A lone tyrosine stood among the aliphatic, polar and charged residues of a mostly helical site on the target, an HPt domain-containing protein from Bacteroidota. The binder was an antibody Fv, numbered here sequentially along each chain.

Target sequence: MDELANNNNTPVPDISYLKEMVGDDKETIKEIILLFLEQAPLRMKALKESVQSDDHTKLKTISHSLITELTTVGILSVINDLKRINTASKDMDDLTETVDKIIKAINDGMQGLKTLI

Starting design: VH: DVQLQESGPSLVKPSQTLSLTCSVTGDVNKDDIWSWIRKFPGNRLEYMGYVKSKDRTYYNPSLKSRISITRDTSKNQYYLDLNSVTTEDTATYYCANQARLYWGQGTLVTVSA VL: DIVLTQSPATLSVTPGNSVSLSCRASQSVGIFLHWYQQKSHESPRLLIKFATRLASGIPSRFSGSGSGTDFTLSINSVETEDFGMYFCQQFYKGIQTFGGGTKLEIK

Backbone model:
């Protein structure tokens, strides 16, 4: 019951950081959001594949990029999870679960961002 | 499109204030962010700061005690004041529209005794 | 400050050949990296915005790639009007910074 209500009202990410950088120029904001929406599926796929192949070099690289990209568009709930992967993925007992959480947060954020364009 | 034109003195003495004007024509949006950048001899570029709506500003920390960027939107003019200049402030000064990435022609300012 | 390191400092090329110019950031800038061309006595001309987007009026022989810390500007089949300076600029966090430039010159 509560899950259905939450699922229908995915919060729109807070793009205040983006507006600070480019002002209220709607076309530039839209351009940046569209670029993120284009790139995010590739990041999520690479992240899953890196867990499956136990490739901690790729996990470090992908998590580093995602921290910046998610901060830009205001998907902030999993930034600390990404920092853990970036610095210590070899030591994580919960690596797969954490990656699944990150992917869900990115997908939810993408739906919210689509309403801004 | 917009067009930006810098104007002001080409020679300033040390310890004086360098004052430049950016005049903007064309499709001007008062809510845009207007910035100043300078290029030193040797081609090094330095971002100086901006002014935007409600006269909000952001300044390069290396310049913060000496710089003031202001505007007069009724004239579509944007101003740079740089206090207490030294010969190290010799550069070509550009104004720019930050979001749309348009630059002015630039104006060379020499600081010399 | 985020330091942008461009390499090589000078790149000599025969017209018709292709080149790649590198810009490396000291920390991630995401997609907030722009490429400019500056010819002698001219203002900077925007080529690529947000790492990969070709700016209006720029020929399709120019392209940009990369994100995060490693960025490349590519020019397919260099033409004589392409010679000049090329700069990268980051616009992600704190004070904006510029690379030191790559001079593209005729071989």
């Amino acid at each position: 019951m509560d899950e259905l209500a939450n699922n229908n009202n995915t919060p729109v990410p807070d793009i205040s950081y983006l507006k600070e950088m480019v002002g209220d120029d709607k076309e530039t904001i839209k351009e940046i959001i569209l670029l993120f929406l284009e790139q995010a599926p590739l990041r999520m796929k690479a992240l899953k594949e890196s867990v499956q192949s136990d490739d901690h070099t790729k996990l470090k690289t992908i998590s580093h990029s995602l921290i910046t990209e998610l901060t830009t568009v205001g998907i902030l709930s999993v930034i600390n999870d990404l920092k853990r992967i970036n610095t210590a993925s070899k030591d994580m007992d919960d690596l797969t679960e954490t990656v699944d959480k990150i992917i869900k947060a990115i997908n939810d954020g993408m739906q919210g961002l689509k309403t801004l364009i | 499109d917009v067009q930006l034109q810098e104007s002001g003195p080409s020679l300033v003495k040390p310890s004086q204030t360098l004052s430049l004007t950016c005049s903007v024509t064309g499709d001007v949006n008062k809510d845009d962010i207007w910035s100043w950048i300078r290029k030193f001899p040797g081609n090094r570029l330095e971002y100086m700061g901006y002014v935007k709506s409600k006269d909000r500003t952001y300044y390069n920390p290396s310049l913060k005690s000496r710089i003031s960027i202001t505007r007069d939107t009724s004239k579509n003019q944007y101003y740079l004041d740089l206090n207490s200049v030294t010969t190290e402030d010799t550069a070509t000064y550009y104004c720019a529209n930050q979001a749309r990435l348009y630059w002015g022609q630039g104006t060379l300012v020499t600081v010399s005794a | 400050d985020i330091v942008l390191t461009q390499s090589p400092a000078t790149l000599s090329v025969t017209p018709g050949n292709s080149v790649s110019l590198s810009c490396r950031a000291s920390q991630s800038v995401g997609i907030f990296l722009h490429w400019y061309q500056q010819k002698s006595h001219e203002s900077p001309r925007l080529l690529i915005k947000f790492a990969t987007r070709l700016a209006s009026g720029i020929p399709s022989r120019f392209s940009g790639s990369g994100s995060g810390t490693d960025f490349t500007l590519s020019i397919n089949s260099v033409e004589t009007e392409d010679f000049g300076m090329y700069f990268c600029q980051q616009f992600y966090k704190g004070i904006q910074t510029f690379g030191g430039g790559t001079k593209l010159e005729i071989k």

All structures were predicted, and every effect on binding was computed from them rather than measured.

In the starting model, the light chain covered target Tyr17, Met21, Ile32, Leu35, Thr68 and Thr72 and formed salt bridges with target Glu31. The heavy chain met the target between Met21 and Asp25. Each mutant was compared with the baseline, the best design up to that point.

## Light K93S

Light Lys93, in CDR-L3, only grazed target Tyr17. Replacing it with serine made no appreciable difference to predicted binding. The serine grazed the same residue, suggesting that the long, charged side chain had added little. The baseline was kept.

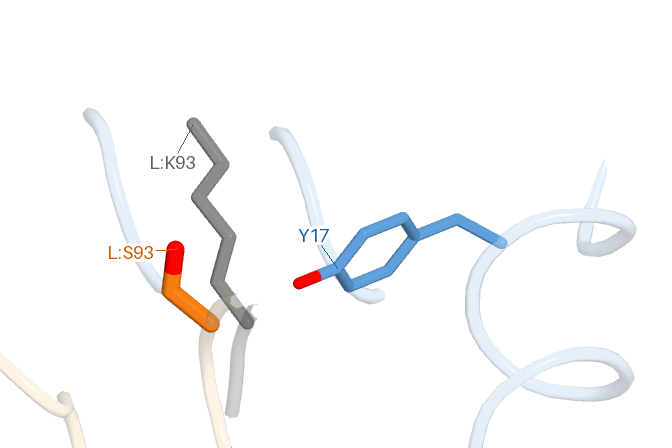
Light K93S beside target Tyr17, with the old side chain in gray, the new one in orange and the target in blue. Each close-up shows one of several predicted models, with close polar atoms joined by dashes; the description keeps to bonds found in a majority of the models.

## Heavy D32S

Heavy Asp32, in CDR-H1, had no lasting contact with the target. The predicted effect of D32S was stronger binding, and this mutant became the baseline. The serine made no steady contact either, but heavy Ala99 now lay against target Thr28, while heavy Arg100 met target Asp25 and hydrogen-bonded to Thr28. Removing a negative charge may have let CDR-H3 settle closer to this acidic stretch.

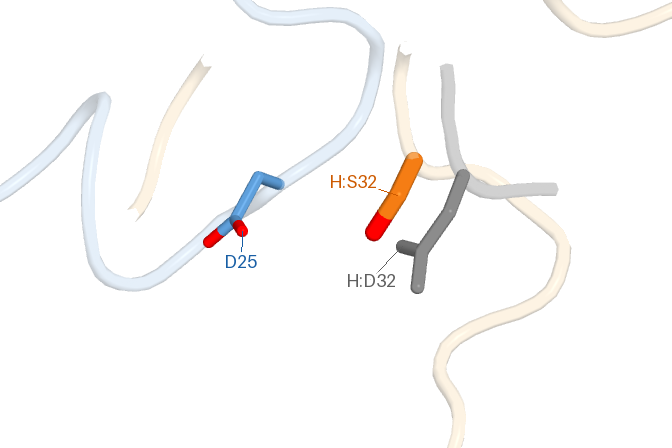
Heavy D32S, shown with target Asp25.

## Heavy I33S + light R53S + light Q96S

Heavy Ile33 rested on target Val22 and Gly23, and light Arg53, in CDR-L2, on target Leu35. Light Gln96 had no steady partner. In the model, the three serines rendered the binder far less sticky toward the target, and they were dropped. The mutant could not be placed reliably. Lost nonpolar packing was a plausible cause, although no single replacement could be blamed.

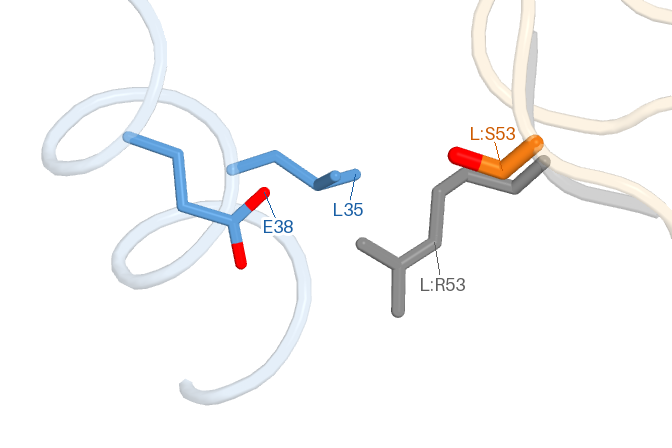
Light R53S with target Leu35 and Glu38, the mutant laid onto the earlier design's pose.

## Heavy R100H

Heavy Arg100, in CDR-H3, formed a salt bridge with target Asp25 and a hydrogen bond with target Thr28. R100H was predicted to leave the binder holding the target less tightly, so the baseline stood. Histidine found no stable contact, and heavy Asp31 gained a backbone hydrogen bond with target Asp24 while bringing like charges together. Shorter and mostly neutral, histidine probably could not supply the interactions that arginine made in this baseline.

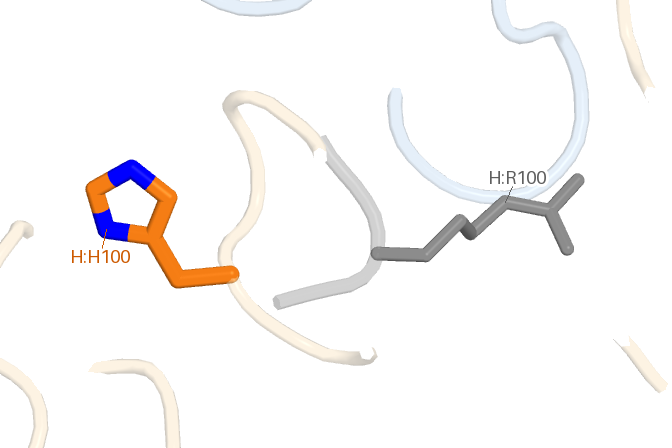
Heavy R100H, with the old binder laid onto the new pose and no target residue near enough to draw.

## Heavy D31G + light F32N + light F91S

Heavy Asp31 brushed target Gly23 and Asp24. Light Phe32 covered target Ile32 and Thr72, and light Phe91 covered target Met21 and Val22. Introducing the three replacements brought a steep decline in predicted binding, and none was retained. No dependable arrangement of the complex emerged. Small polar residues probably covered the hydrophobic surface poorly, though the glycine may also have contributed.

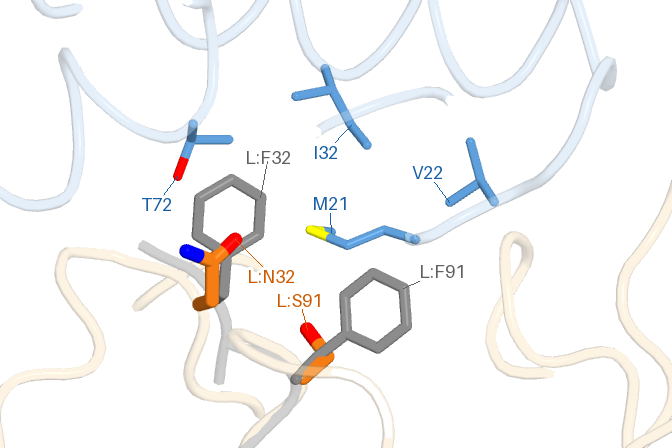
Light F32N + F91S with target Met21, Val22, Ile32 and Thr72.

## Light F50I + F91I + K93I

Light Phe50 lay across target Glu31, Ile32 and Leu35, and light Phe91 across target Met21 and Val22. Light Lys93 now touched target Tyr17 and bonded to it through its own backbone. The isoleucines hurt predicted binding and were discarded.

The binder shifted. Light Ile50 kept only target Ile32, light Ile91 kept only target Met21, and light Ile93 met target Tyr17 and Thr71. Heavy Ile33 lost its packing. Branched side chains may have been poor substitutes for broad rings, but the replacements were not tested separately.

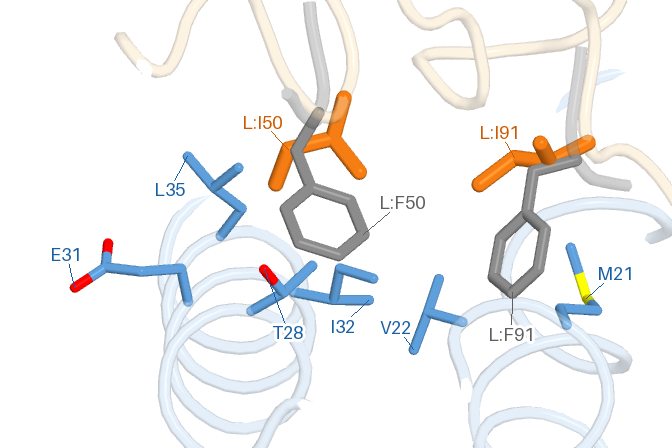
Light F50I + F91I with target Met21, Val22, Thr28, Glu31, Ile32 and Leu35, the old binder laid onto the new pose.

## Light I31Y + F32L

In CDR-L1, light Ile31 touched target Leu35, and light Phe32 touched target Ile32 and Thr72. The expected effect of the pair was stronger binding, and both entered the baseline. Light Tyr31 kept target Leu35 and also reached Glu69, while light Leu32 kept target Thr72. The tyrosine's longer reach may have widened the interface while leucine preserved a nonpolar neighbor, although the gain belonged to the pair.

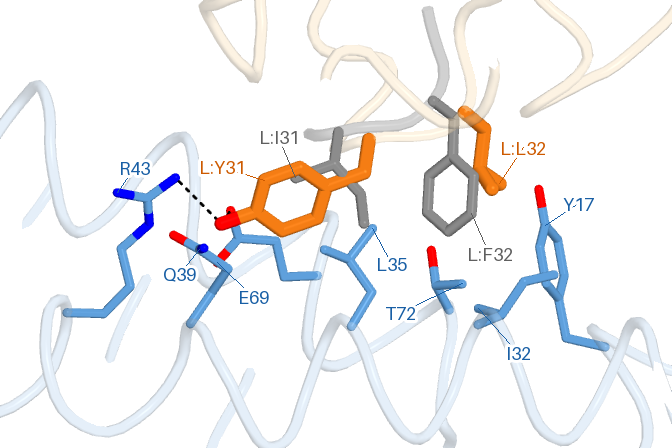
Light I31Y + F32L with target Tyr17, Ile32, Leu35, Gln39, Arg43, Glu69 and Thr72.

## Heavy K52H + A99H

Heavy Lys52, in CDR-H2, formed a salt bridge with target Glu20, and heavy Ala99 sat against target Val22, Asp25 and Thr28. As modelled, the histidines rendered the binder about as sticky as before, and the baseline remained. Heavy His52 met target Gly23 and bonded to the Asp24 backbone, while heavy His99 kept target Val22 and Thr28. The new contacts appeared to offset the lost salt bridge.

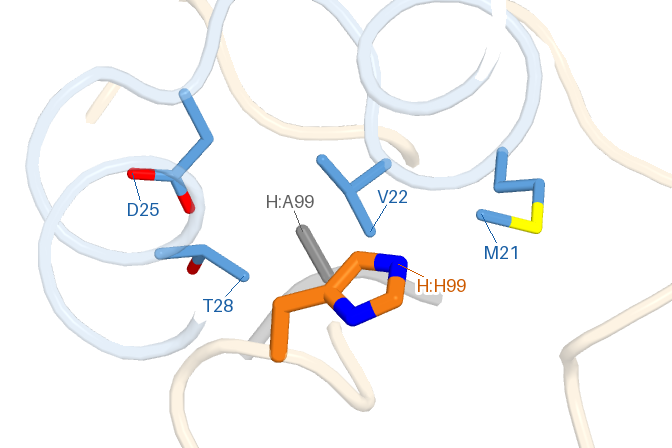
Heavy A99H with target Met21, Val22, Asp25 and Thr28.

## Heavy I33L + heavy Q98G + light T52I

Heavy Ile33 rested on target Val22 and Gly23, heavy Gln98 bonded to the target Met21 backbone, and light Thr52 skimmed target Leu35. By prediction, the replacements left the binder gripping more tightly, and all three were carried forward.

Heavy Leu33 kept the same partners, heavy Gly98 gave up the hydrogen bond, and light Ile52 packed against target Leu35. Elsewhere, heavy Asp31 and Ser53 gained hydrogen bonds to target Asp24, as did heavy Tyr50 to the target Glu20 backbone. Better nonpolar cover and a closer heavy-chain fit could both have contributed.

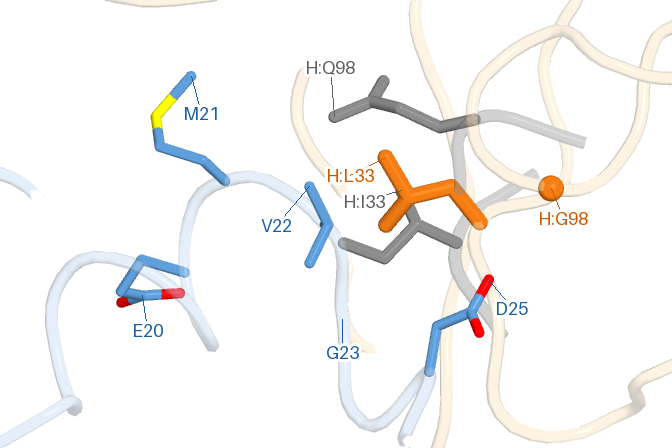
Heavy I33L + Q98G with target Glu20, Met21, Val22, Gly23 and Asp25.

## Heavy L33V + light V29Y

Heavy Leu33 covered target Val22 and Gly23, whereas light Val29 scarcely reached target Thr68. Introducing this pair gave a large decline in computed binding, and it was set aside. Heavy Val33 lost steady contact, light Tyr29 met target Met21, and hydrogen bonds from heavy Asp31 and Tyr50 disappeared. Valine may have been too short, or the bulky tyrosine may have displaced the binder.

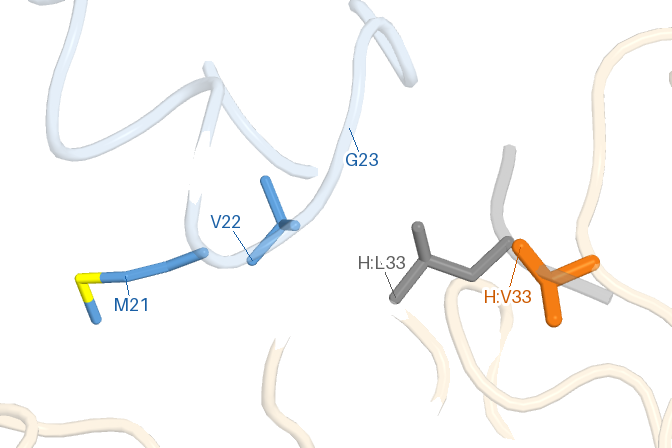
Heavy L33V with target Met21, Val22 and Gly23.

## Light K93S on a later baseline

Light Lys93 now made glancing contact with target Tyr17 and Met21. K93S left predicted binding essentially unchanged and was not adopted. Serine brushed the same residues, again implying that this side chain mattered little.

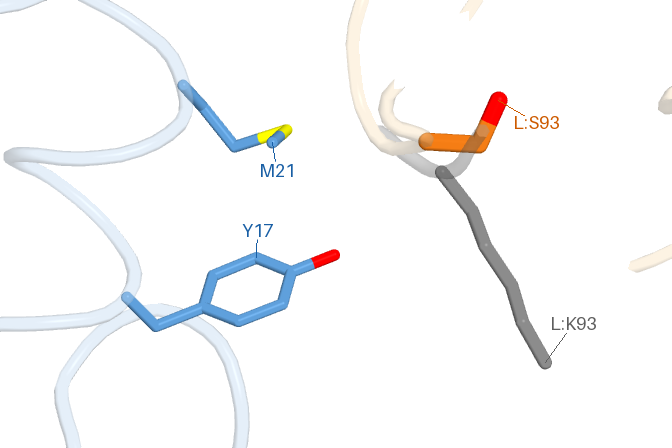
Light K93S with target Tyr17 and Met21.

## Heavy R100V + light G94R

By this stage heavy Arg100 had no steady target contact, nor did light Gly94 in CDR-L3. The computed effect of replacing both was stronger binding, giving a new baseline. Heavy Val100 remained unengaged, but light Arg94 lay against target Glu20 and Met21 and formed a salt bridge with the glutamate. Heavy Asn29 also bonded to the target Asp24 backbone. The new charge pair was a plausible, though not isolated, source of the gain, and heavy Arg100 had probably become dispensable once its contacts lapsed.

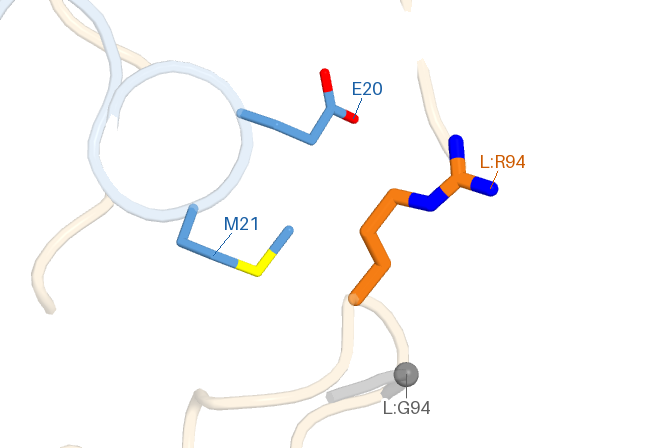
Light G94R with target Glu20 and Met21.

## Heavy G98Y + light Y31N + light Y92F

Heavy Gly98 grazed target Met21 and Val22. Light Tyr31 touched target Leu35, Gln39 and Glu69 and hydrogen-bonded to Gln39 and Arg43, while light Tyr92 lay on target Tyr17 and Thr68. In the prediction, the replacements made the binder much less sticky, and they were rejected.

Light Asn31 kept only target Leu35, whereas light Phe92 preserved its predecessor's contacts. Heavy Tyr98 pressed on target Met21 and Val22 as heavy Ala99 lost Val22. The likelier causes were shortened reach at light position 31 and crowding in CDR-H3.

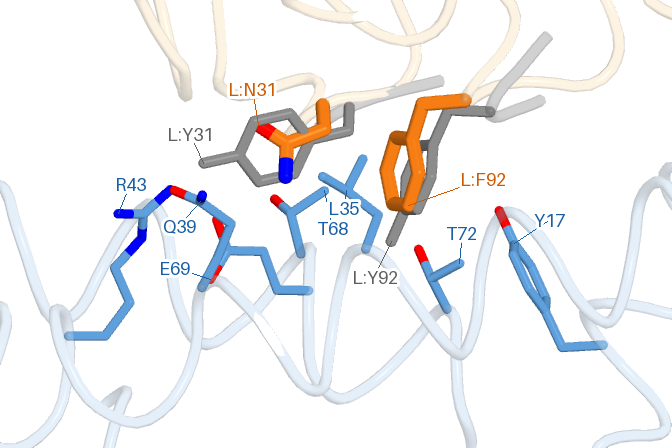
Light Y31N + Y92F with target Tyr17, Leu35, Gln39, Arg43, Thr68, Glu69 and Thr72.

## Heavy D31N + Y50N

Heavy Asp31 touched target Asp24 and shared a backbone hydrogen bond with it, and heavy Tyr50 bonded to target Glu20. The asparagines were expected to leave the binder holding about as tightly, so the baseline stayed. Heavy Asn31 kept its predecessor's contacts, while heavy Asn50 made no steady ones. Either the tyrosine's bond was minor, or removing a negative charge beside target Asp24 compensated for it.

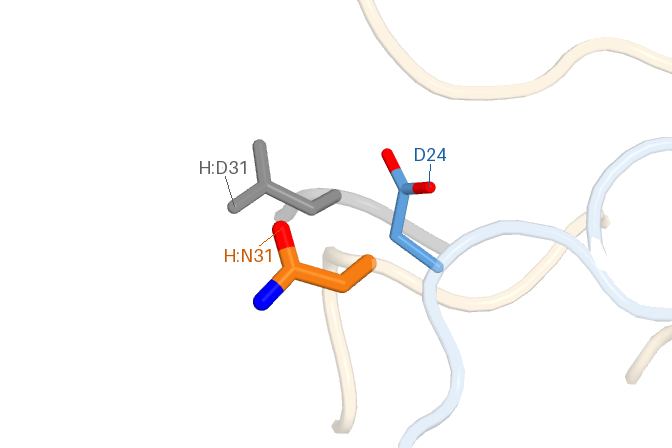
Heavy D31N with target Asp24.

## Light S28Y + Y92L

Light Ser28 fitted against target His64 and Thr68, hydrogen-bonding to the latter. Light Tyr92 covered target Tyr17 and Thr68. Introducing both replacements produced a sharp decline in modelled binding, and neither was kept. Light Tyr28 met target His64 and Ser65 but lost Thr68. Light Leu92 retained its backbone bond to target Tyr17 without the packing, and light Tyr31 lost target Arg43 and Glu69. Excess bulk at one position and a missing ring at the other probably disturbed the fit.

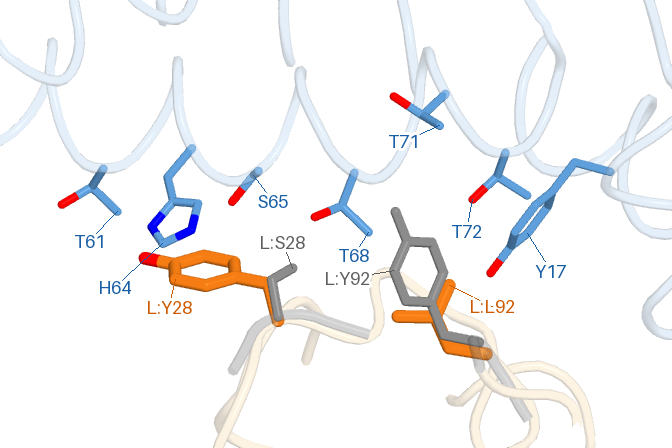
Light S28Y + Y92L with target Tyr17, Thr61, His64, Ser65, Thr68, Thr71 and Thr72.

## The resulting design

The best design combined heavy D32S + I33L + Q98G + R100V with light I31Y + F32L + T52I + G94R. It was predicted to bind far better than the starting design, with a confidently modelled interface.

Final sequence: VH: DVQLQESGPSLVKPSQTLSLTCSVTGDVNKDSLWSWIRKFPGNRLEYMGYVKSKDRTYYNPSLKSRISITRDTSKNQYYLDLNSVTTEDTATYYCANGAVLYWGQGTLVTVSA VL: DIVLTQSPATLSVTPGNSVSLSCRASQSVGYLLHWYQQKSHESPRLLIKFAIRLASGIPSRFSGSGSGTDFTLSINSVETEDFGMYFCQQFYKRIQTFGGGTKLEIK

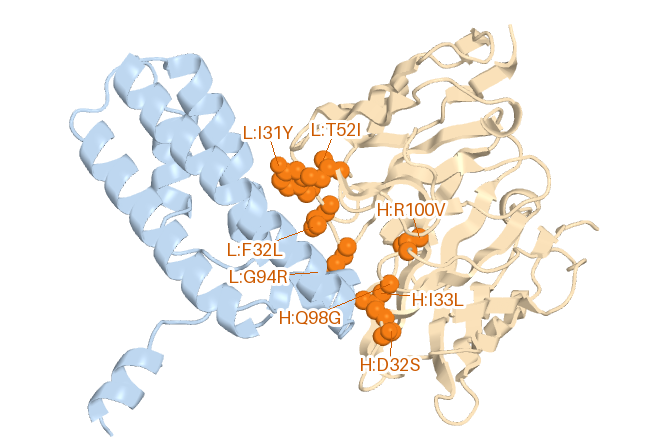
The final complex, with the target in pale blue, the binder in pale orange and side chains that differ from the start as orange spheres.

The predictions favored nonpolar cover for target Val22, Ile32, Leu35 and Thr72, supplied by light Phe50 and Phe91 together with heavy Leu33, light Leu32 and light Ile52. They also favored an aromatic ring at light 92 against target Tyr17, a tyrosine at light 31 reaching target Gln39 and Arg43, and a small hydrogen-bonding residue at light 28 beside target Thr68.

Positive side chains suited the target's glutamates: light Arg94 and heavy Lys52 at Glu20, light Lys49 at Glu31, and light Arg53 at Glu38. Near the target's acidic loop, serine was preferred to aspartate at heavy 32. Mostly on the evidence of combined replacements, the predictions argued against shortening heavy 33 or light 31, putting small polar residues at light 32 or 91, and adding bulk at light 28, light 29 or heavy 98.